# Variants of a 71-residue minibinder against RimM

The target is the ribosome maturation factor RimM from *Parasphaerochaeta coccoides*, possibly one domain of it.

Target sequence: MDVDRHMFATGMIKTPHGIRGEVKVVLFGDAPEWFKKLKNVELRSPDGKAIRTCKVETCRMTSRMLIVKFQEFDTPETARSVSGWEVWIPREKAAPLEKGEYYLSDLMGCNLTVDGQAVAHVVGFVDTVHPILLEVVASVDGRTYYVPFSAHFTGDVDVTGKTIVLTAPWVLA

Starting design, the first parent sequence: SLPEEVREAARKLLKENPNAEVIAVMVKDEEDGKPIYYILLKDKDKDTVSLYVYTGGTLEEIELDDSFRFR

Every structure and every outcome below was computed by a model; none has been checked by experiment.

## p.Leu51Gln and p.Arg69Tyr

Leu51, on the binder's third strand, rested against His152 and Phe153 of the target. Arg69, on its fifth strand, paired through its backbone with target Gly100 and Tyr102. The first variant replaced them with Gln and Tyr. It was far less likely to bind, by the model, and the parent sequence was kept. The variant could not be placed on the target with any confidence, so its contacts are unknown. One likely contributor is the polar Gln, which suits a hydrophobic contact with Phe153 less well than Leu, though the two mutations were not separated.

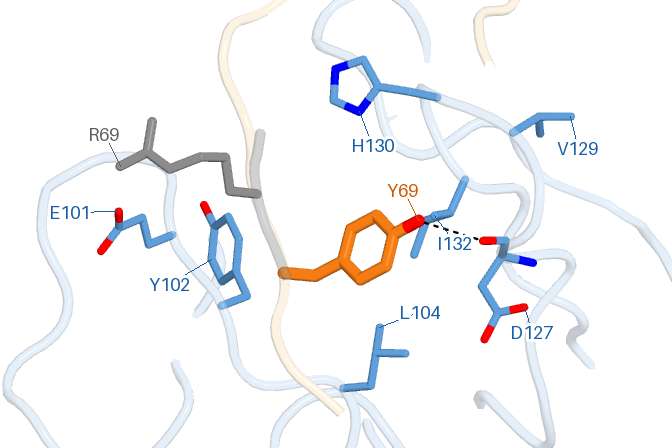
Close-up of p.Arg69Tyr, with the old side chain in gray, the new one in orange and target residues, including Glu101, Tyr102 and Leu104, in blue. The close-ups each come from a single predicted structure, whose polar contacts are dashed; the text counts only contacts that most of the models share.

## p.Lys42Leu and p.Asp47Gly

Lys42, on the second strand, lay along target Val129. Asp47, on the third, reached target His130 only through a backbone hydrogen bond. This variant put Leu at 42 and Gly at 47. Predicted affinity rose, and both mutations were carried into the parent sequence. Leu42 still covered Val129, Gly47 kept the backbone bond, and the binder's Ile23 now also met target Leu133. A plausible reason is that an uncharged, greasy Leu matches Val129 better than Lys does, but the share owed to each mutation is unknown.

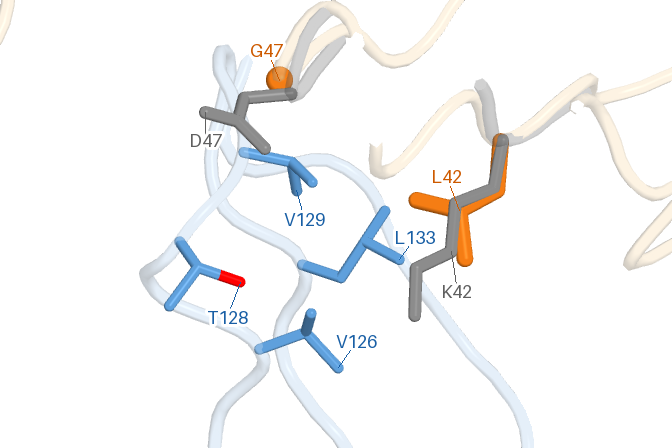
Close-up of p.Lys42Leu and p.Asp47Gly near target Val129 and Leu133.

## p.Ile62Lys and p.Asp65Glu

Both positions sit in the loop before the binder's last strand. Ile62 covered target His152, while the backbone of Asp65 hydrogen-bonded to target Ser150. The variant introduced Lys62 and Glu65. The modelled interface deteriorated, and neither mutation was kept. Lys62 only grazed His152, and Ile23 lost its contact with Leu133, although Glu65 preserved the backbone bond and Asp66 gained a contact with target Pro131. Swapping a hydrophobic side chain for a charged one at 62 probably contributed.

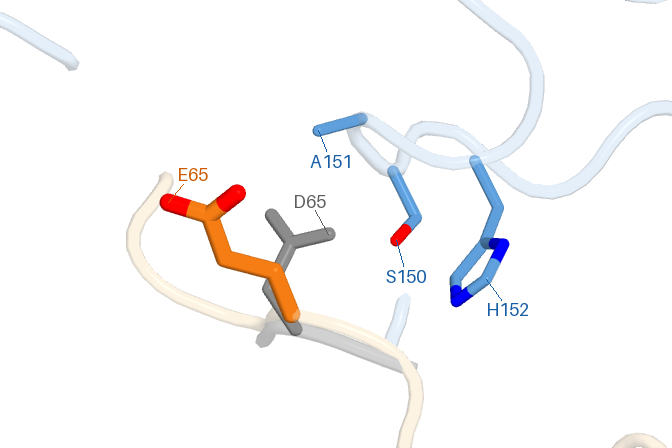
Close-up of p.Asp65Glu beside target Ser150, Ala151 and His152.

## p.Lys28Ile and p.Tyr38Val

Lys28 on the first strand and Tyr38 on the second both lay against target Trp170. This variant made them Ile and Val. It was predicted to weaken binding, so the parent sequence stood. Both new side chains still touched Trp170, so the contacts alone do not explain the drop. Losing the positive charge of Lys28 beside an aromatic ring may have mattered.

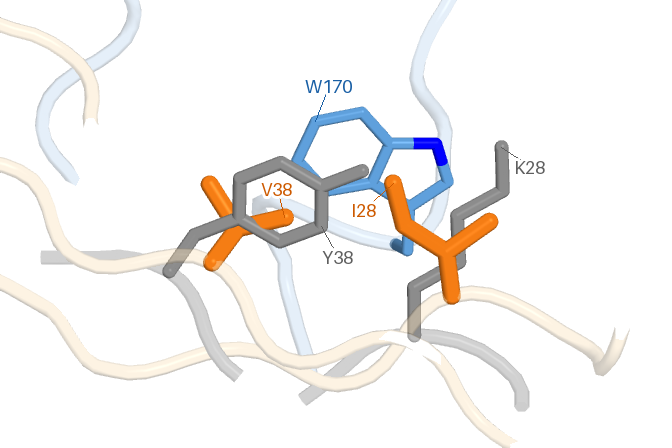
Close-up of p.Lys28Ile and p.Tyr38Val at target Trp170.

## p.Tyr38Thr and p.Arg71Gln

Tyr38 was changed again, this time to Thr, alongside Arg71 at the binder's C-terminus. Arg71 formed a salt bridge with target Glu101, touched Tyr103, and hydrogen-bonded through its side chain to the backbone of target Asp30. Its own backbone paired with Tyr102 and Leu104. With Thr38 and Gln71 in place, predicted affinity fell, and the variant was set aside. Thr38 hardly reached Trp170. Gln71 kept the other contacts and hydrogen-bonded to Glu101, but being neutral it could not replace the salt bridge, a likely part of the loss.

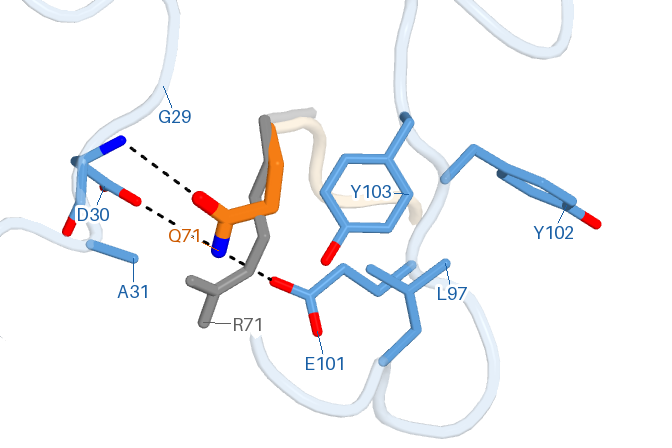
Close-up of p.Arg71Gln near target Asp30, Glu101 and Tyr103.

## p.Ile23Met and p.Arg69Tyr

Ile23, on the first strand, sat against target Leu133 and Tyr146. Arg69 held its backbone bonds to Gly100 and Tyr102, with its side chain on target Glu101. The variant placed Met at 23 and Tyr at 69. The model judged it less likely to bind, leaving the parent sequence unchanged. Tyr69 reproduced all of Arg69's listed contacts, while Met23 kept Tyr146 but lost Leu133. At 69, the missing positive charge beside acidic Glu101 may also have cost something.

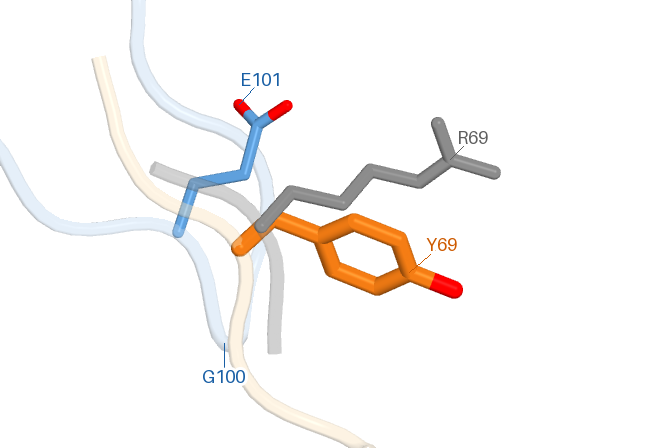
Close-up of p.Arg69Tyr beside target Gly100 and Glu101.

## p.Ile23Arg and p.Met26Leu

This variant gave Ile23, still touching Leu133 and Tyr146, a charged replacement. It also changed Met26, a first-strand residue lying on target Trp170 and Val171, to Leu. The modelled interface deteriorated, and both mutations were dropped. Arg23 retained only Tyr146. Leu26 stayed on Trp170 but exchanged Val171 for Phe153, and the binder's Asp66 lost a hydrogen bond to His130. A charged Arg is probably a poor match for hydrophobic Leu133.

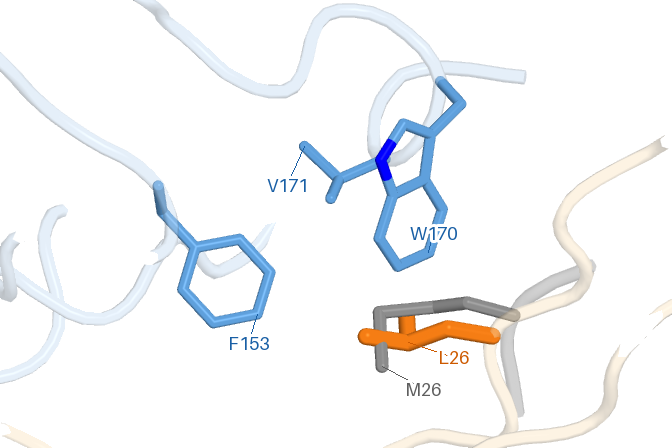
Close-up of p.Met26Leu near target Phe153, Trp170 and Val171.

## p.Val27Tyr and p.Gly47Ile

Val27, on the first strand, made only slight contact with target Trp170. Gly47, carried in the parent sequence, contributed its backbone bond to His130. Here they became Tyr and Ile. The variant was predicted to weaken binding and was not adopted. Tyr27 found no firmer hold on Trp170. Ile47 kept the backbone bond and added contact with Val129, yet Asp66 again lost its hydrogen bond to His130. That loss may be part of the answer; the added contact evidently did not compensate.

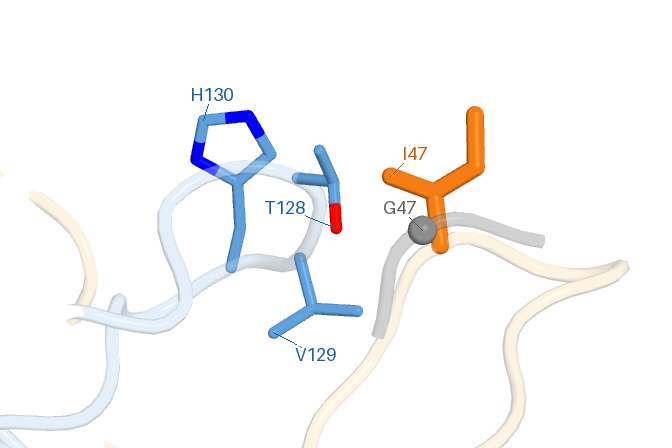
Close-up of p.Gly47Ile near target Thr128, Val129 and His130.

## p.Ile62Val and p.Asp65Asn

The loop was revisited with milder replacements: Val for Ile62, which covered His152, and Asn for Asp65, whose backbone bonded to Ser150. Predicted affinity fell, and the parent sequence remained in use. Val62 still covered His152, but Asn65 had no lasting contact with the target, and the neighbouring Leu64 came away from Ser150. The lost backbone bond is a reasonable suspect, though Val62 is also smaller than Ile and may have shared the cost.

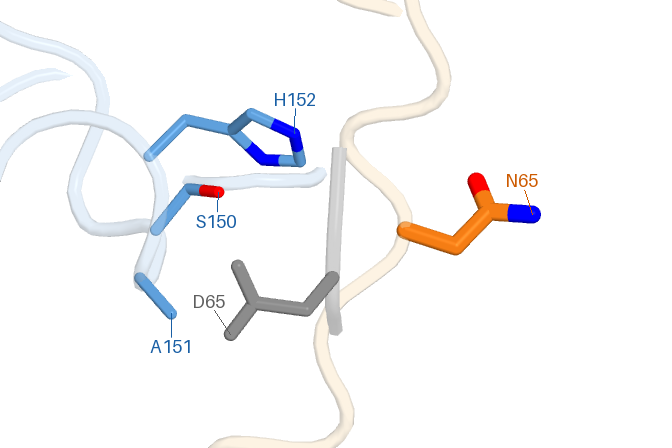
Close-up of p.Asp65Asn beside target Ser150, Ala151 and His152.

## p.Leu64Asn and p.Asp65Tyr

Leu64, in the same loop, rested on target Pro131, Ser150 and His152, next to the backbone bond from Asp65 to Ser150. The variant substituted Asn and Tyr. By the model, it was much less likely to bind, and the parent sequence was retained. No reliable placement emerged, so the new contacts cannot be read. Replacing hydrophobic Leu with polar Asn beside Pro131 is one probable cause; bulky Tyr65 may be another.

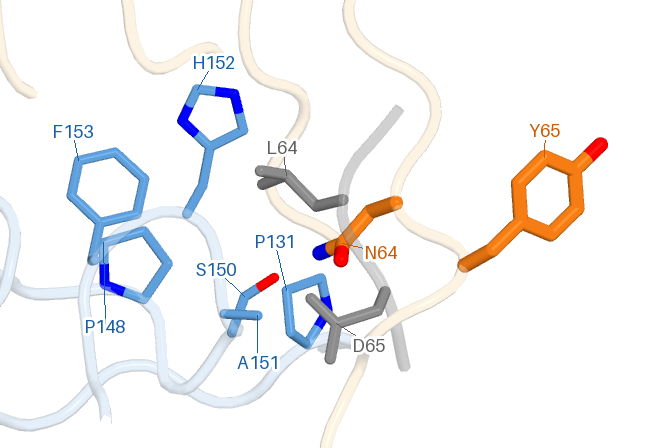
Close-up of p.Leu64Asn and p.Asp65Tyr, laid onto the earlier design's pose, near target Pro131, Ser150 and His152.

## p.Asp45Lys and p.Phe68Lys

Asp45, in a loop, had no lasting contact with the target. Phe68, in the loop leading into the last strand, covered target Gly100, Tyr102 and Phe149. Both were changed to Lys. Predicted affinity was essentially unchanged, and the variant was not carried forward. Lys68 still lay on Tyr102 and Phe149 but left Gly100, while Phe70 lost its contact with target Leu107. The long side chain of Lys may have preserved enough contact with the two aromatic residues to offset the loss of Phe.

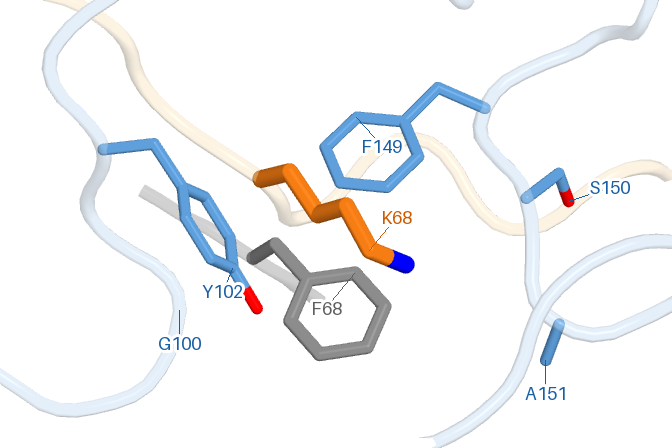
Close-up of p.Phe68Lys near target Gly100, Tyr102 and Phe149.

## p.Lys28Leu and p.Val49Tyr

Lys28, on Trp170, was now changed to Leu. Val49, on the third strand, touched target Val129 and Leu133 and shared backbone bonds with His130; it became Tyr. The model predicted a severe loss of binding, and the parent sequence was kept. With no dependable pose, the contacts offer no explanation. Tyr is much larger than Val and may not fit between the binder and Val129 and Leu133.

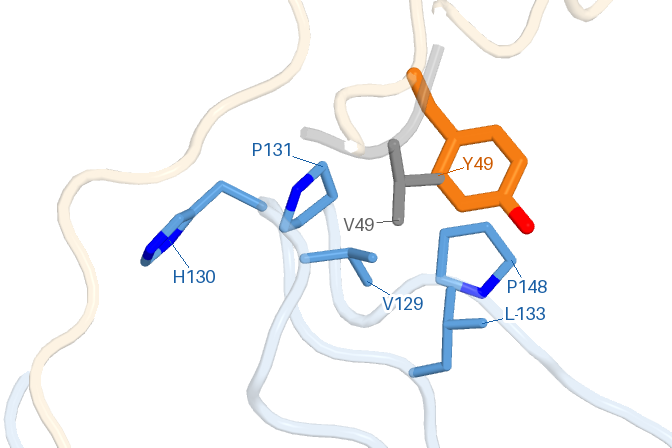
Close-up of p.Val49Tyr near target Val129, His130 and Leu133.

## p.Met26Gly and p.Tyr38Gly

Met26 lay on Trp170 and Val171, and Tyr38 on Trp170. This variant cut both back to Gly. The modelled interface improved, and both mutations joined Leu42 and Gly47 in the parent sequence. Gly26 and Gly38 hardly met Trp170, but Ala24 now reached Val171, Leu40 reached Phe153 and Leu42 reached Leu133; Leu64 lost Ser150. Removing two large side chains may have let smaller neighbours settle closer. Val38 and Thr38 were smaller than Tyr too, but each had come with another mutation, so Gly38 cannot be credited alone.

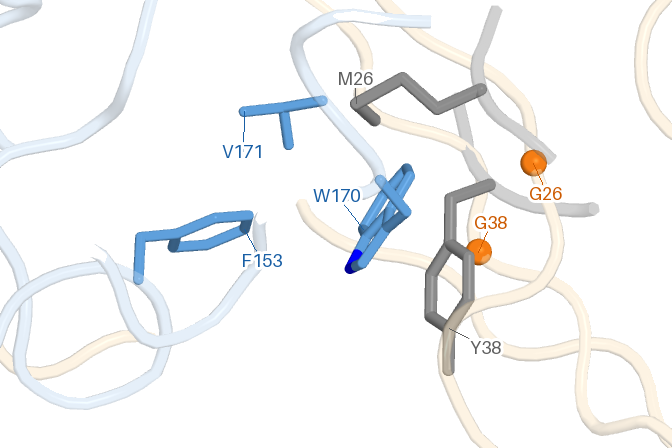
Close-up of p.Met26Gly and p.Tyr38Gly near target Phe153, Trp170 and Val171.

## p.Leu40Tyr and p.Ser67His

Leu40, on the second strand, now covered target Pro148 and Phe153. Ser67, in the final loop, barely met Gly100. The variant changed them to Tyr and His. Predicted affinity fell sharply, so neither was adopted. The model gave no trustworthy placement. The larger, more polar Tyr may be a poor replacement for Leu at this hydrophobic contact, but His67 cannot be excluded.

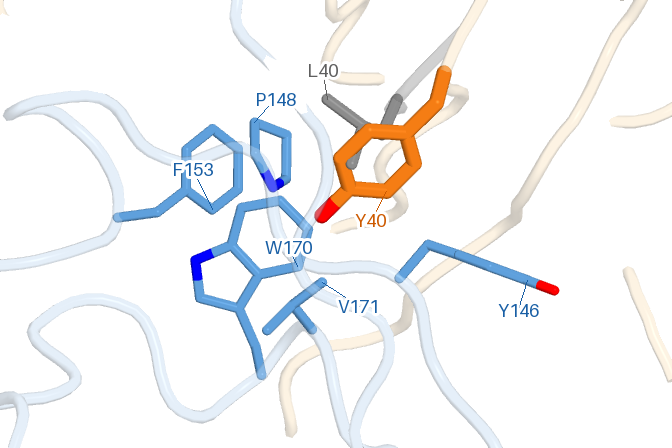
Close-up of p.Leu40Tyr near target Pro148, Phe153 and Trp170.

## p.Ile23Arg and p.Phe68Leu

Ile23 now touched only Leu133, and Phe68 still covered Gly100, Tyr102 and Phe149. The variant installed Arg23 and Leu68. It was predicted to bind less well, and the parent sequence stayed in place. Arg23 moved from Leu133 to Tyr146, Leu68 lost Tyr102, and Asp65 lost its backbone bond to Ser150, while Val49 gained contact with His130. The charge at 23 again looks unsuited to Leu133, with the smaller, non-aromatic Leu68 a possible second cost.

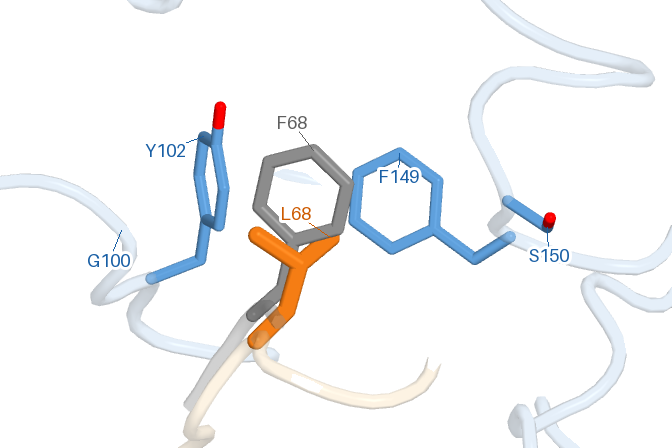
Close-up of p.Phe68Leu near target Gly100, Tyr102 and Phe149.

## p.Leu51Tyr and p.Glu63Gln

Leu51 now rested on Phe153 and Trp170, while Glu63, in the loop, made slight contact with His152. They became Tyr and Gln. The model saw practically no difference in binding, and the parent sequence was left as it was. Tyr51 kept both contacts and added His152; Gln63 behaved like Glu63. Leu64 regained Ser150 as Val49 lost Pro148. An aromatic Tyr can plausibly stand in for Leu among these aromatic target residues.

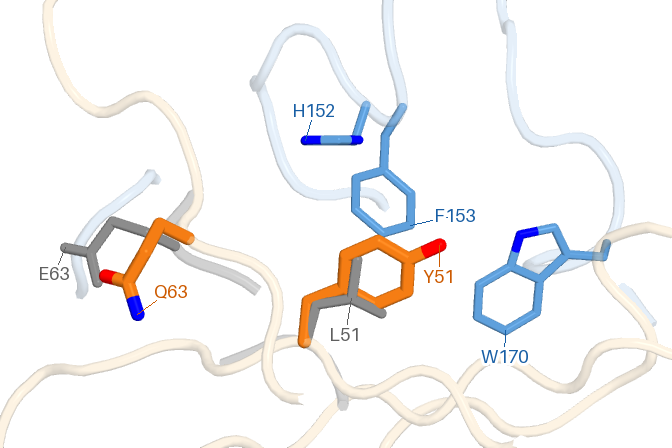
Close-up of p.Leu51Tyr and p.Glu63Gln near target His152, Phe153 and Trp170.

## The final design

The best design carries p.Met26Gly, p.Tyr38Gly, p.Lys42Leu and p.Asp47Gly, and its predicted gain over the start is large.

Final sequence: SLPEEVREAARKLLKENPNAEVIAVGVKDEEDGKPIYGILLLDKDKGTVSLYVYTGGTLEEIELDDSFRFR

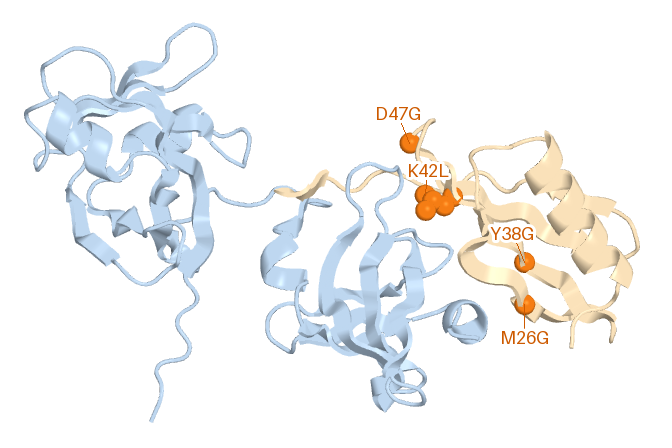
The whole final complex, with the target in pale blue, the binder in pale orange and side chains that differ from the start as orange spheres.

## What this target wants from a binder

The predictions favor a hydrophobic centre. Leu40, Leu42, Val49 and Leu51 face target Val129, Leu133, Pro148, Phe153 and Trp170, and Ile23 adds to the contact with Leu133. Compact aliphatic side chains suit most of these positions. Tyr at 40 or 49 coincided with severe losses, whereas Tyr51 was tolerated. Polar Gln51 and charged Arg23 appeared only in weaker variants.

At the loop, Ile62 and Leu64 are best kept hydrophobic, and Asp65 is best left alone: Glu, Asn and Tyr there all accompanied losses, even when Glu kept the backbone bond to Ser150. Phe68 is less strict, since Lys held even in one pairing while Leu did worse in another.

At the edge, Arg71 should keep its positive charge for Glu101. Arg69 is also the safer choice, as both Tyr69 variants weakened. Lys28 likewise outperformed Ile and Leu beside Trp170, though never in a test of its own.

Finally, more bulk is not always better. Gly at 26 and 38, together, was favored over Met and Tyr, and Gly47 fared better than Ile in the one comparison made. Because every variant carried two mutations, these remain leads to be separated one at a time.